# Designing a nanobody against RPC12/RpoP

The target is DNA-directed RNA polymerase subunit RPC12/RpoP from Pseudonocardiaceae.

Target sequence, possibly a single domain: MAGEQHASYADWQRTYGEYYDALPDRPGTACPNCGHHELRLVFVADESDRMGYAQFSCAHCGFGIHISLTTVPEGVEFEPITTPVEVLNARLPDFTLVHPPDAVDDDIEEVRF

Starting nanobody, numbered sequentially rather than by an antibody scheme: QLQLVESGGGLVQAGGSLRLSCTASGSTEIMGWFRQGPGKEREFVAVIFVGFGKTYYVDSVKGRFTISRDNAKNTLYLQMNSLKSEDTAVYYCAAMSPYDPKRFYWGKGTRVTVSS

In silico complex, binder last:
Amino acid sequence: MAGEQHASYADWQRTYGEYYDALPDRPGTACPNCGHHELRLVFVADESDRMGYAQFSCAHCGFGIHISLTTVPEGVEFEPITTPVEVLNARLPDFTLVHPPDAVDDDIEEVRF
Amino acid sequence: QLQLVESGGGLVQAGGSLRLSCTASGSTEIMGWFRQGPGKEREFVAVIFVGFGKTYYVDSVKGRFTISRDNAKNTLYLQMNSLKSEDTAVYYCAAMSPYDPKRFYWGKGTRVTVSS
């Protein structure tokens, strides 16, 4: 049940960066869309190098973004990339995806290593 | 929504090779292979992050299996060399669409039997 989308993809990317930089501490960052403090970040990564993807969403408004490749900070938990797909499908948050705008390089997702 | 069709399975002698294929009906961001052997649970084999080309393998197949993708054909491959009887399984292709990244899709599978 998603609310109205007010925040752009760029707003979500910037908010992800702020949220990520505070990890493993629980950030006080507000949702860029609704202003509530219900942001959630879930990593799915490989144990060998802690690299994988992430899903960053707000539990209040139901919007979020997908982070195509990122690194899990030390001390932060993640789902193994080896997890069976049906288990991942049940565990990952349900949200309405905010899409990047068409065909411009300034929409490239941030990758953190 | 995203459809995945595997092919290339069959019967092969130990030490032999097979190449599995999986064609996806739409855009994919992550693709991989899982397998289920007789009496066993489905296990991870290999995955590729499509745009970045980053790959991961379960230890038991490292050096023998190679995951790859032909972007123009939207087709995932698994080259399986030096096959062993323990590689006998149904191999499933799995993929995540960038438009529904919470959901992995998988196909019906293709059977690989390695005889001694």
């Amino acid at each position: 049940m998603a609310g109205e989308q007010h925040a752009s993809y760029a707003d979500w990317q910037r908010t992800y960066g702020e949220y990520y930089d505070a990890l493993p501490d629980r950030p006080g960052t507000a949702c860029p869309n609704c202003g509530h403090h219900e942001l959630r970040l879930v990593f799915v990564a490989d144990e060998s190098d802690r690299m994988g993807y992430a899903q960053f969403s707000c539990a209040h408004c139901g919007f979020g973004i997908h982070i195509s490749l990122t690194t899990v900070p030390e001390g932060v938990e993640f789902e193994p990339i080896t997890t069976p797909v049906e288990v991942l499908n049940a565990r990952l948050p349900d949200f309405t995806l905010v899409h990047p705008p068409d065909a411009v390089d300034d929409d490239i997702e941030e990758v953190r290593f | 929504q995203l459809q995945l069709v595997e092919s290339g399975g069959g019967l092969v002698q130990a030490g032999g090779s097979l190449r599995l294929s999986c064609t996806a009906s739409g855009s994919t961001e992550i693709m991989g292979w899982f397998r289920q052997g007789p009496g066993k649970e489905r296990e991870f084999v290999a995955v590729i992050f499509v745009g970045f080309g980053k790959t991961y393998y379960v230890d038991s197949v490292k050096g023998r299996f190679t995951i790859s993708r032909d972007n123009a054909k939207n087709t995932l491959y698994l080259q399986m060399n030096s096959l062993k009887s323990e590689d006998t399984a149904v191999y499933y292709c799995a993929a995540m669409s960038p438009y529904d990244p919470k959901r992995f899709y998988w196909g019906k599978g293709t059977r690989v039997t390695v005889s001694s």

Every structure and binding verdict here comes from computation, not from experiment.

Step 1. Q: The binder's K54 forms a salt bridge with target D49. What does the substitution K54W do? A: It is far inferior by the score, so the starting design remains the running best. The variant cannot be placed reliably on the target, but losing the positive charge beside D49 is a likely cause.

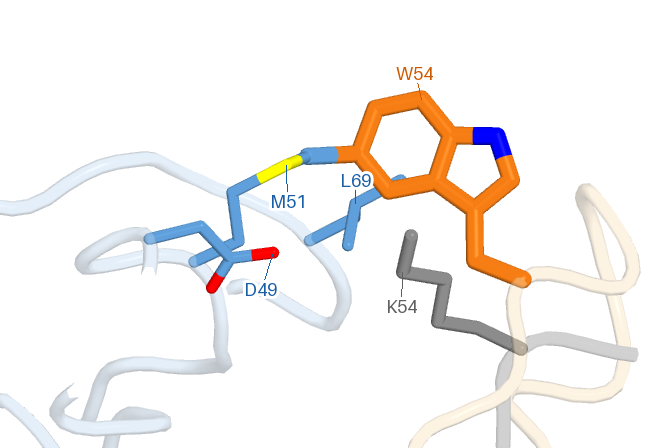
K54W near target D49, M51 and L69, with the old side chain gray, the new one orange and target residues blue. In every panel, a dashed line is a polar contact in that particular model; a bond that most other predictions lack is treated as absent in the text.

Step 2. Q: The binder's I30 rests against target Y53. How does I30M fare? A: By the score, it is far inferior and is dropped. Its contacts are uncertain. Both side chains are hydrophobic, so isoleucine's compact, branched shape may be what matters.

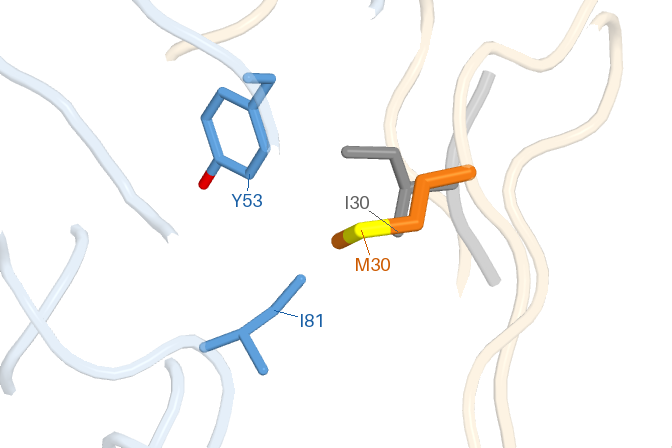
I30M beside target Y53 and I81.

Step 3. Q: The binder's E29 touches and hydrogen-bonds to target H66 and S68. What comes of E29D? A: The variant is inferior by the score, and E29 stays. No dependable binding geometry emerges. Aspartate keeps the charge but is one carbon shorter, perhaps too short to reach both partners.

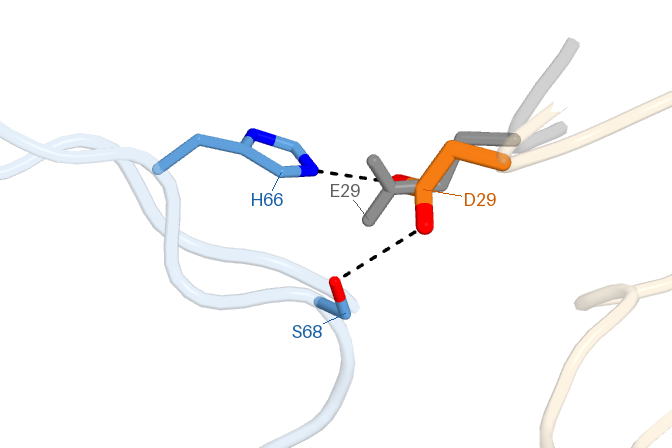
E29D with target H66 and S68.

Step 4. Q: What about F49R, where the binder's phenylalanine lies against target G52, Y53, L69 and I81? A: This design is far inferior by the score and is set aside. Its placement is unresolved, though a charged side chain would probably be costly to bury in this largely nonpolar patch.

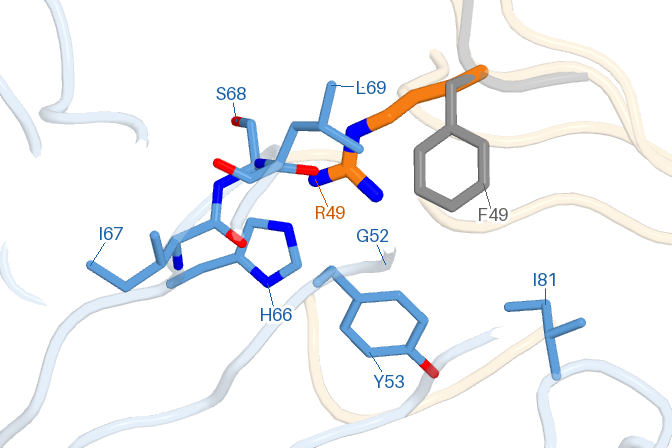
F49R laid onto the earlier design's pose, near target G52, Y53, L69 and I81.

Step 5. Q: The binder's M96 also contacts target Y53. Does M96Q change things? A: Yes, it is inferior by the score, so methionine remains. The model settles on no clear arrangement. Glutamine is similar in length, which suggests that its polar amide suits the aromatic ring less well.

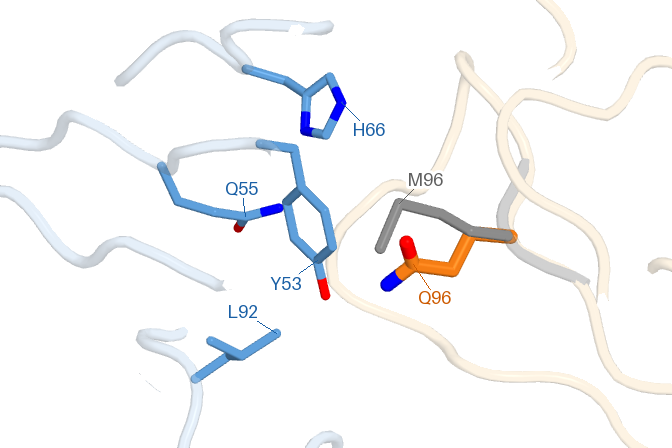
M96Q overlaid on the earlier pose, with target Y53, Q55, H66 and L92.

Step 6. Q: I30F puts an aromatic ring where the binder's isoleucine meets target Y53. What is the result? A: A design far inferior by the score, which is discarded. There is no trustworthy pose to inspect. Together with I30M, it hints at a space that fits isoleucine better than longer or bulkier side chains.

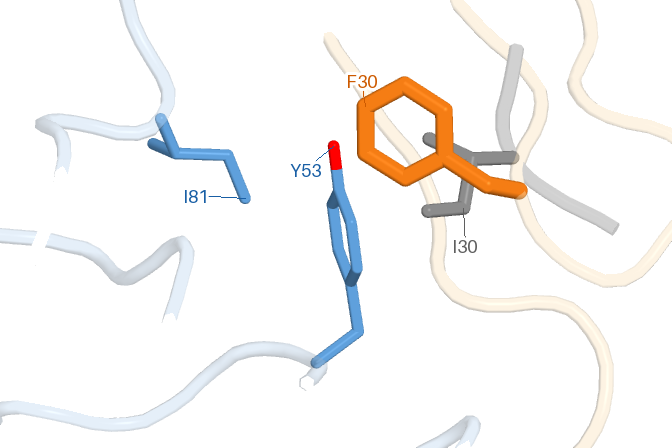
I30F next to target Y53 and I81.

Step 7. Q: The binder's P101 nestles against target H66 and L97, and its backbone hydrogen-bonds to target Q55. How does P101S compare? A: Serine is inferior by the score, and proline is retained. The new contacts cannot be read with confidence, but the ring plausibly supplies both nonpolar surface and loop rigidity.

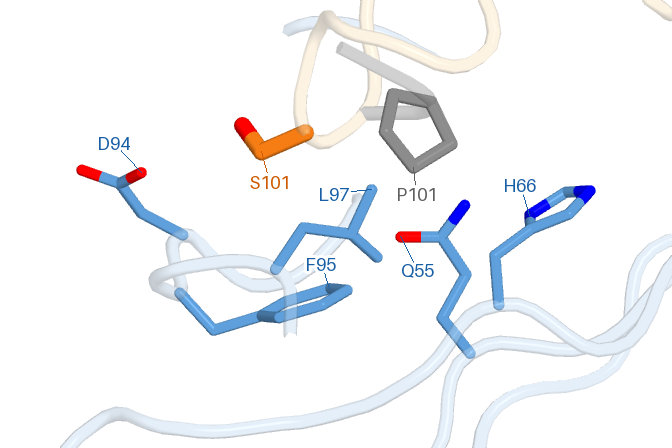
P101S superimposed on the earlier pose, near target Q55, H66 and L97.

Step 8. Q: The binder's F104 touches target V85 and L88, with a backbone hydrogen bond to target N89. What happens with F104W? A: Far superior by the score, it becomes the running best. W104 keeps those contacts and adds a hydrogen bond to target Y53, so its ring NH, which phenylalanine lacks, may explain the gain. Elsewhere, binder F34 and A94 pick up target P84 and V85 respectively, while binder Y99 loses target H99.

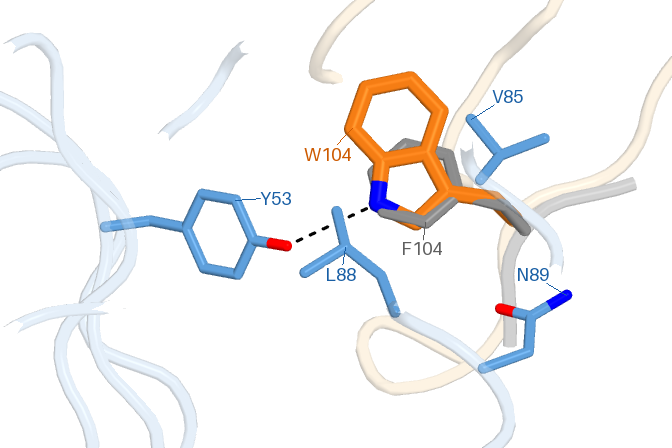
F104W among target Y53, V85, L88 and N89.

Step 9. Q: The binder's F52 leans on target S68 and L69. Where does F52L land? A: It is far inferior by the score to the running best, which keeps F52. The variant's position is uncertain. Leucine may fail to cover the surface that a broad, flat ring does.

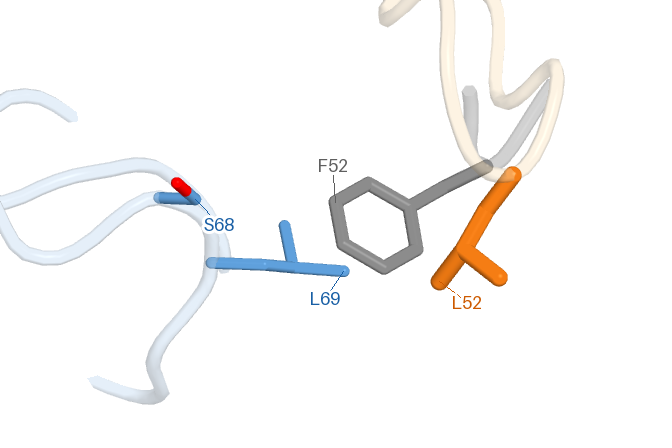
F52L beside target S68 and L69.

Step 10. Q: The binder's W104 contacts target Y53, V85, L88 and N89. What does W104A do? A: Alanine proves far inferior by the score and is not kept. No reliable complex is predicted. A lone methyl group presumably gives up most of the packing along with the bond to Y53.

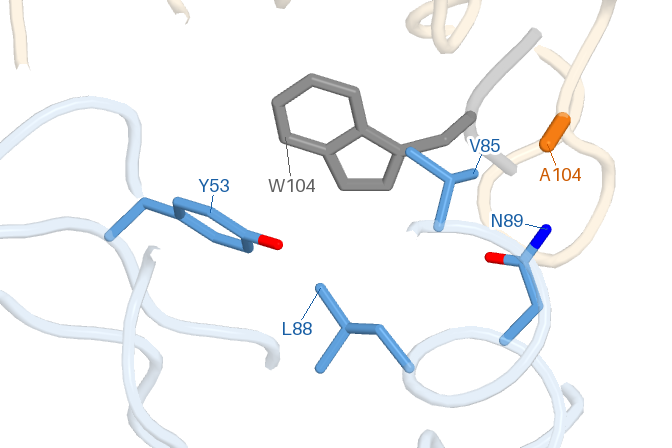
W104A with target Y53, V85, L88 and N89.

Step 11. Q: The binder's Y56 lies against target D46 and D49 and hydrogen-bonds to D49. How does Y56N fare? A: By the score it is far inferior, so Y56 stays. N56 touches and hydrogen-bonds to D46 but no longer reaches D49. Binder F34 also loses target P84, and binder K102 loses its packing against target D94. The new bond apparently cannot replace tyrosine's reach and surface.

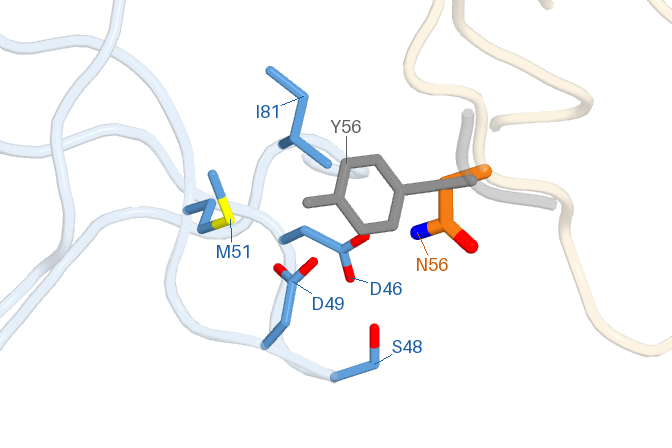
Y56N near target D46, S48 and D49.

Step 12. Q: W104L places leucine at the binder position that engages target Y53, V85, L88 and N89. What follows? A: The design is far inferior by the score, leaving the running best unchanged. Its contacts are unresolved, but hydrophobic character alone seems insufficient without tryptophan's large ring and hydrogen-bond donor.

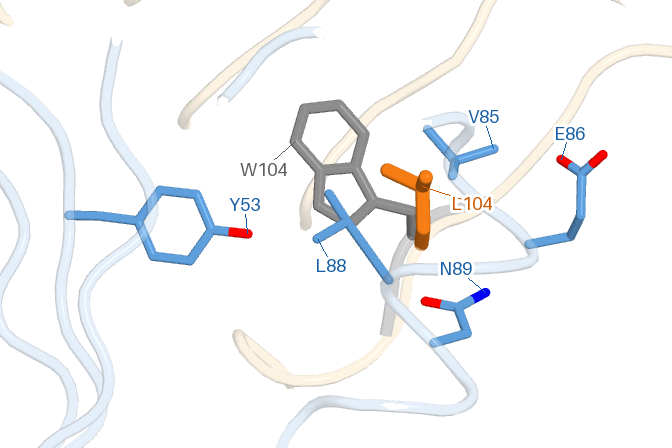
W104L laid onto the earlier pose, near target Y53, V85, L88 and N89.

Step 13. Q: With W104 now in the binder, how does I30M behave at the contact with target Y53? A: Once more it is far inferior by the score and is dropped. Again no convincing pose appears. The preference for isoleucine seems to hold with either aromatic residue at binder position 104.

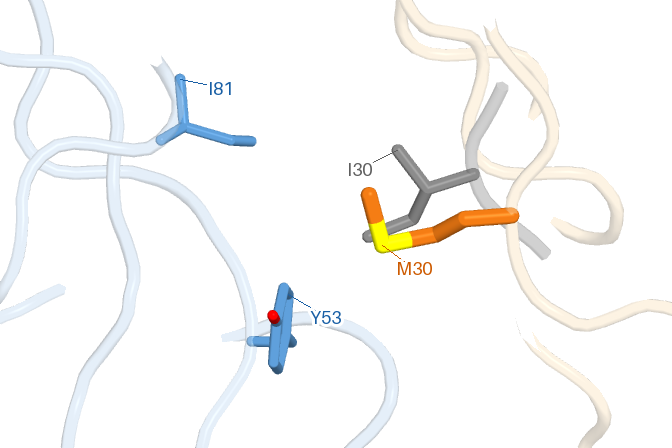
I30M shown with target Y53 and I81.

Step 14. Q: What is the effect of E29A, at the binder glutamate that hydrogen-bonds to target H66 and S68? A: The substitution is far inferior by the score, and glutamate remains. The geometry is uncertain. Alanine's side chain cannot form either bond, and together with E29D this suggests that both the polar group and its reach count.

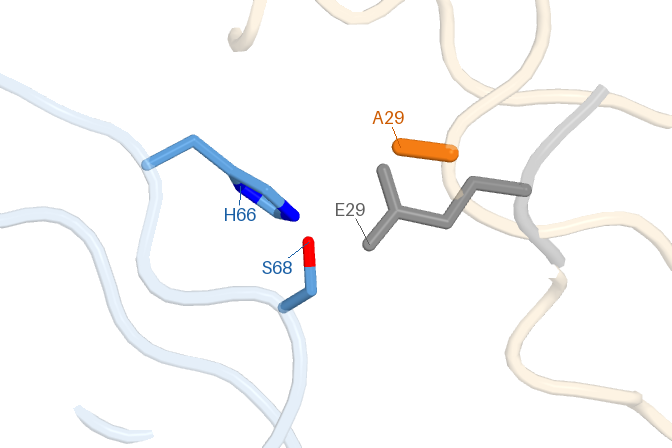
E29A beside target H66 and S68.

Step 15. Q: W104R brings a positive charge to the binder site facing target Y53, V85, L88 and N89. How does it compare? A: Arginine comes out far inferior by the score, so W104 stays. The variant has no well-defined placement. Although large and able to donate hydrogen bonds, arginine is probably a poor match for nonpolar V85 and L88.

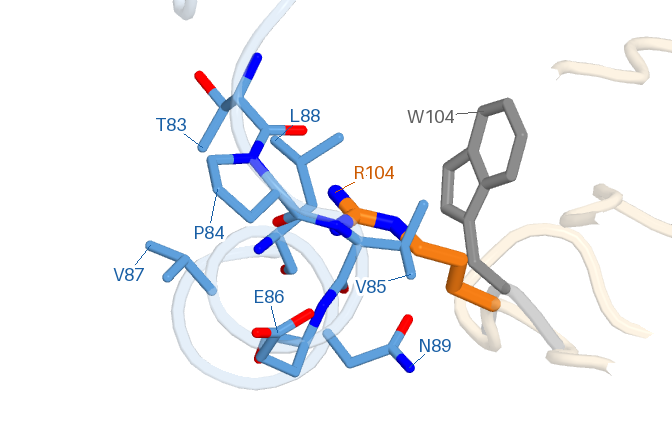
W104R overlaid on the earlier pose, along target residues T83 to N89.

Step 16. Q: The binder's G51 has no consistent contact with the target. What does G51R do? A: It is far superior by the score and joins F104W in the running best. R51 hydrogen-bonds to target S68. Binder K102 gains contact with target F95, while binder E29 stops packing against S68 but keeps its hydrogen bond. The long side chain likely helps by reaching a partner that glycine cannot.

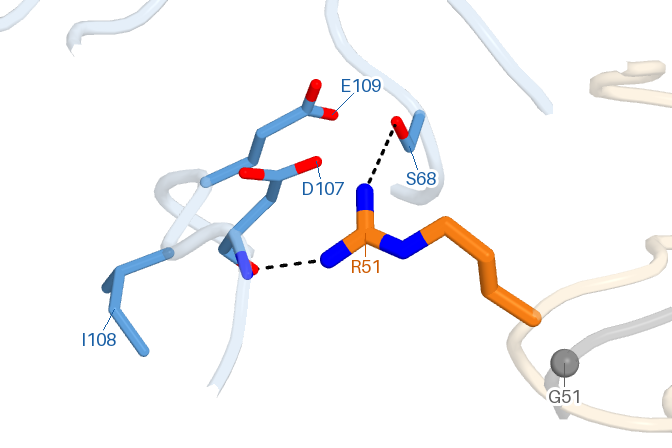
G51R with target S68, D107, I108 and E109.

Step 17. Q: The binder's K102 touches target D94 and F95 and forms a salt bridge with D94. What comes of K102T? A: Threonine is superior by the score and is carried forward. T102 retains only the contact with F95, so the contacts do not explain the gain. A shorter, branched residue may steady the loop.

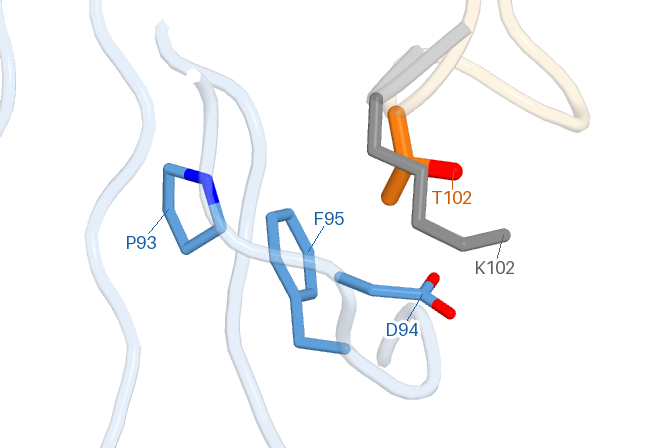
K102T near target P93, D94 and F95.

The best design overall is F104W+G51R+K102T, which is far superior to the start by the score and has a confidently predicted interface.

Final sequence: QLQLVESGGGLVQAGGSLRLSCTASGSTEIMGWFRQGPGKEREFVAVIFVRFGKTYYVDSVKGRFTISRDNAKNTLYLQMNSLKSEDTAVYYCAAMSPYDPTRWYWGKGTRVTVSS

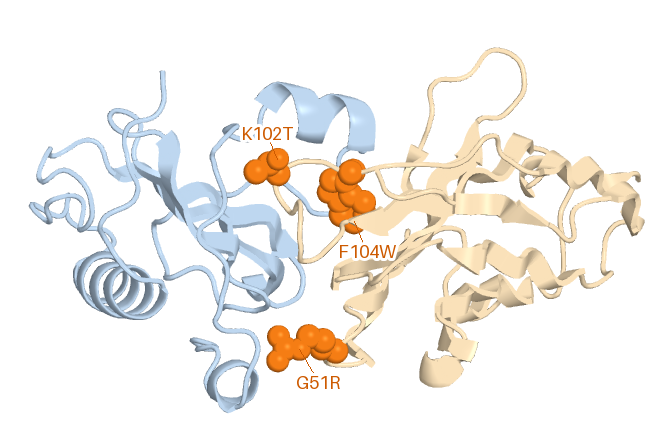
The final complex, with the target pale blue, the binder pale orange and the side chains changed by F104W+G51R+K102T as orange spheres.

For this target, the predictions favor a binder with closely fitted hydrophobic and aromatic side chains at the center. Binder I30, F49 and M96 gather around target Y53, while binder F52 covers target S68, L69 and V111. Tryptophan is the preferred residue of those tried at binder position 104, where it both hydrogen-bonds to target Y53 and rests against target V85 and L88. Binder P101 offers a rigid ring to target H66 and L97, and threonine is favored over lysine at binder position 102, beside target F95.

Around that center, the predictions favor polar side chains with enough reach: binder E29 for target H66 and S68, binder R51 for target S68, and binder K54 and Y56 for target D49. Binder F34, F44, A94 and W106 also line the target stretch from T82 to E86, and binder R42 forms a salt bridge with target E86, though no step tests these positions.

To preserve predicted binding, avoid shortening the binder's E29 or Y56, replacing K54 with tryptophan, or putting charged or polar residues at F49, M96, P101 or W104. Even swaps that stay hydrophobic deserve caution, since I30M, I30F, F52L, W104L and W104A are all far inferior by the score.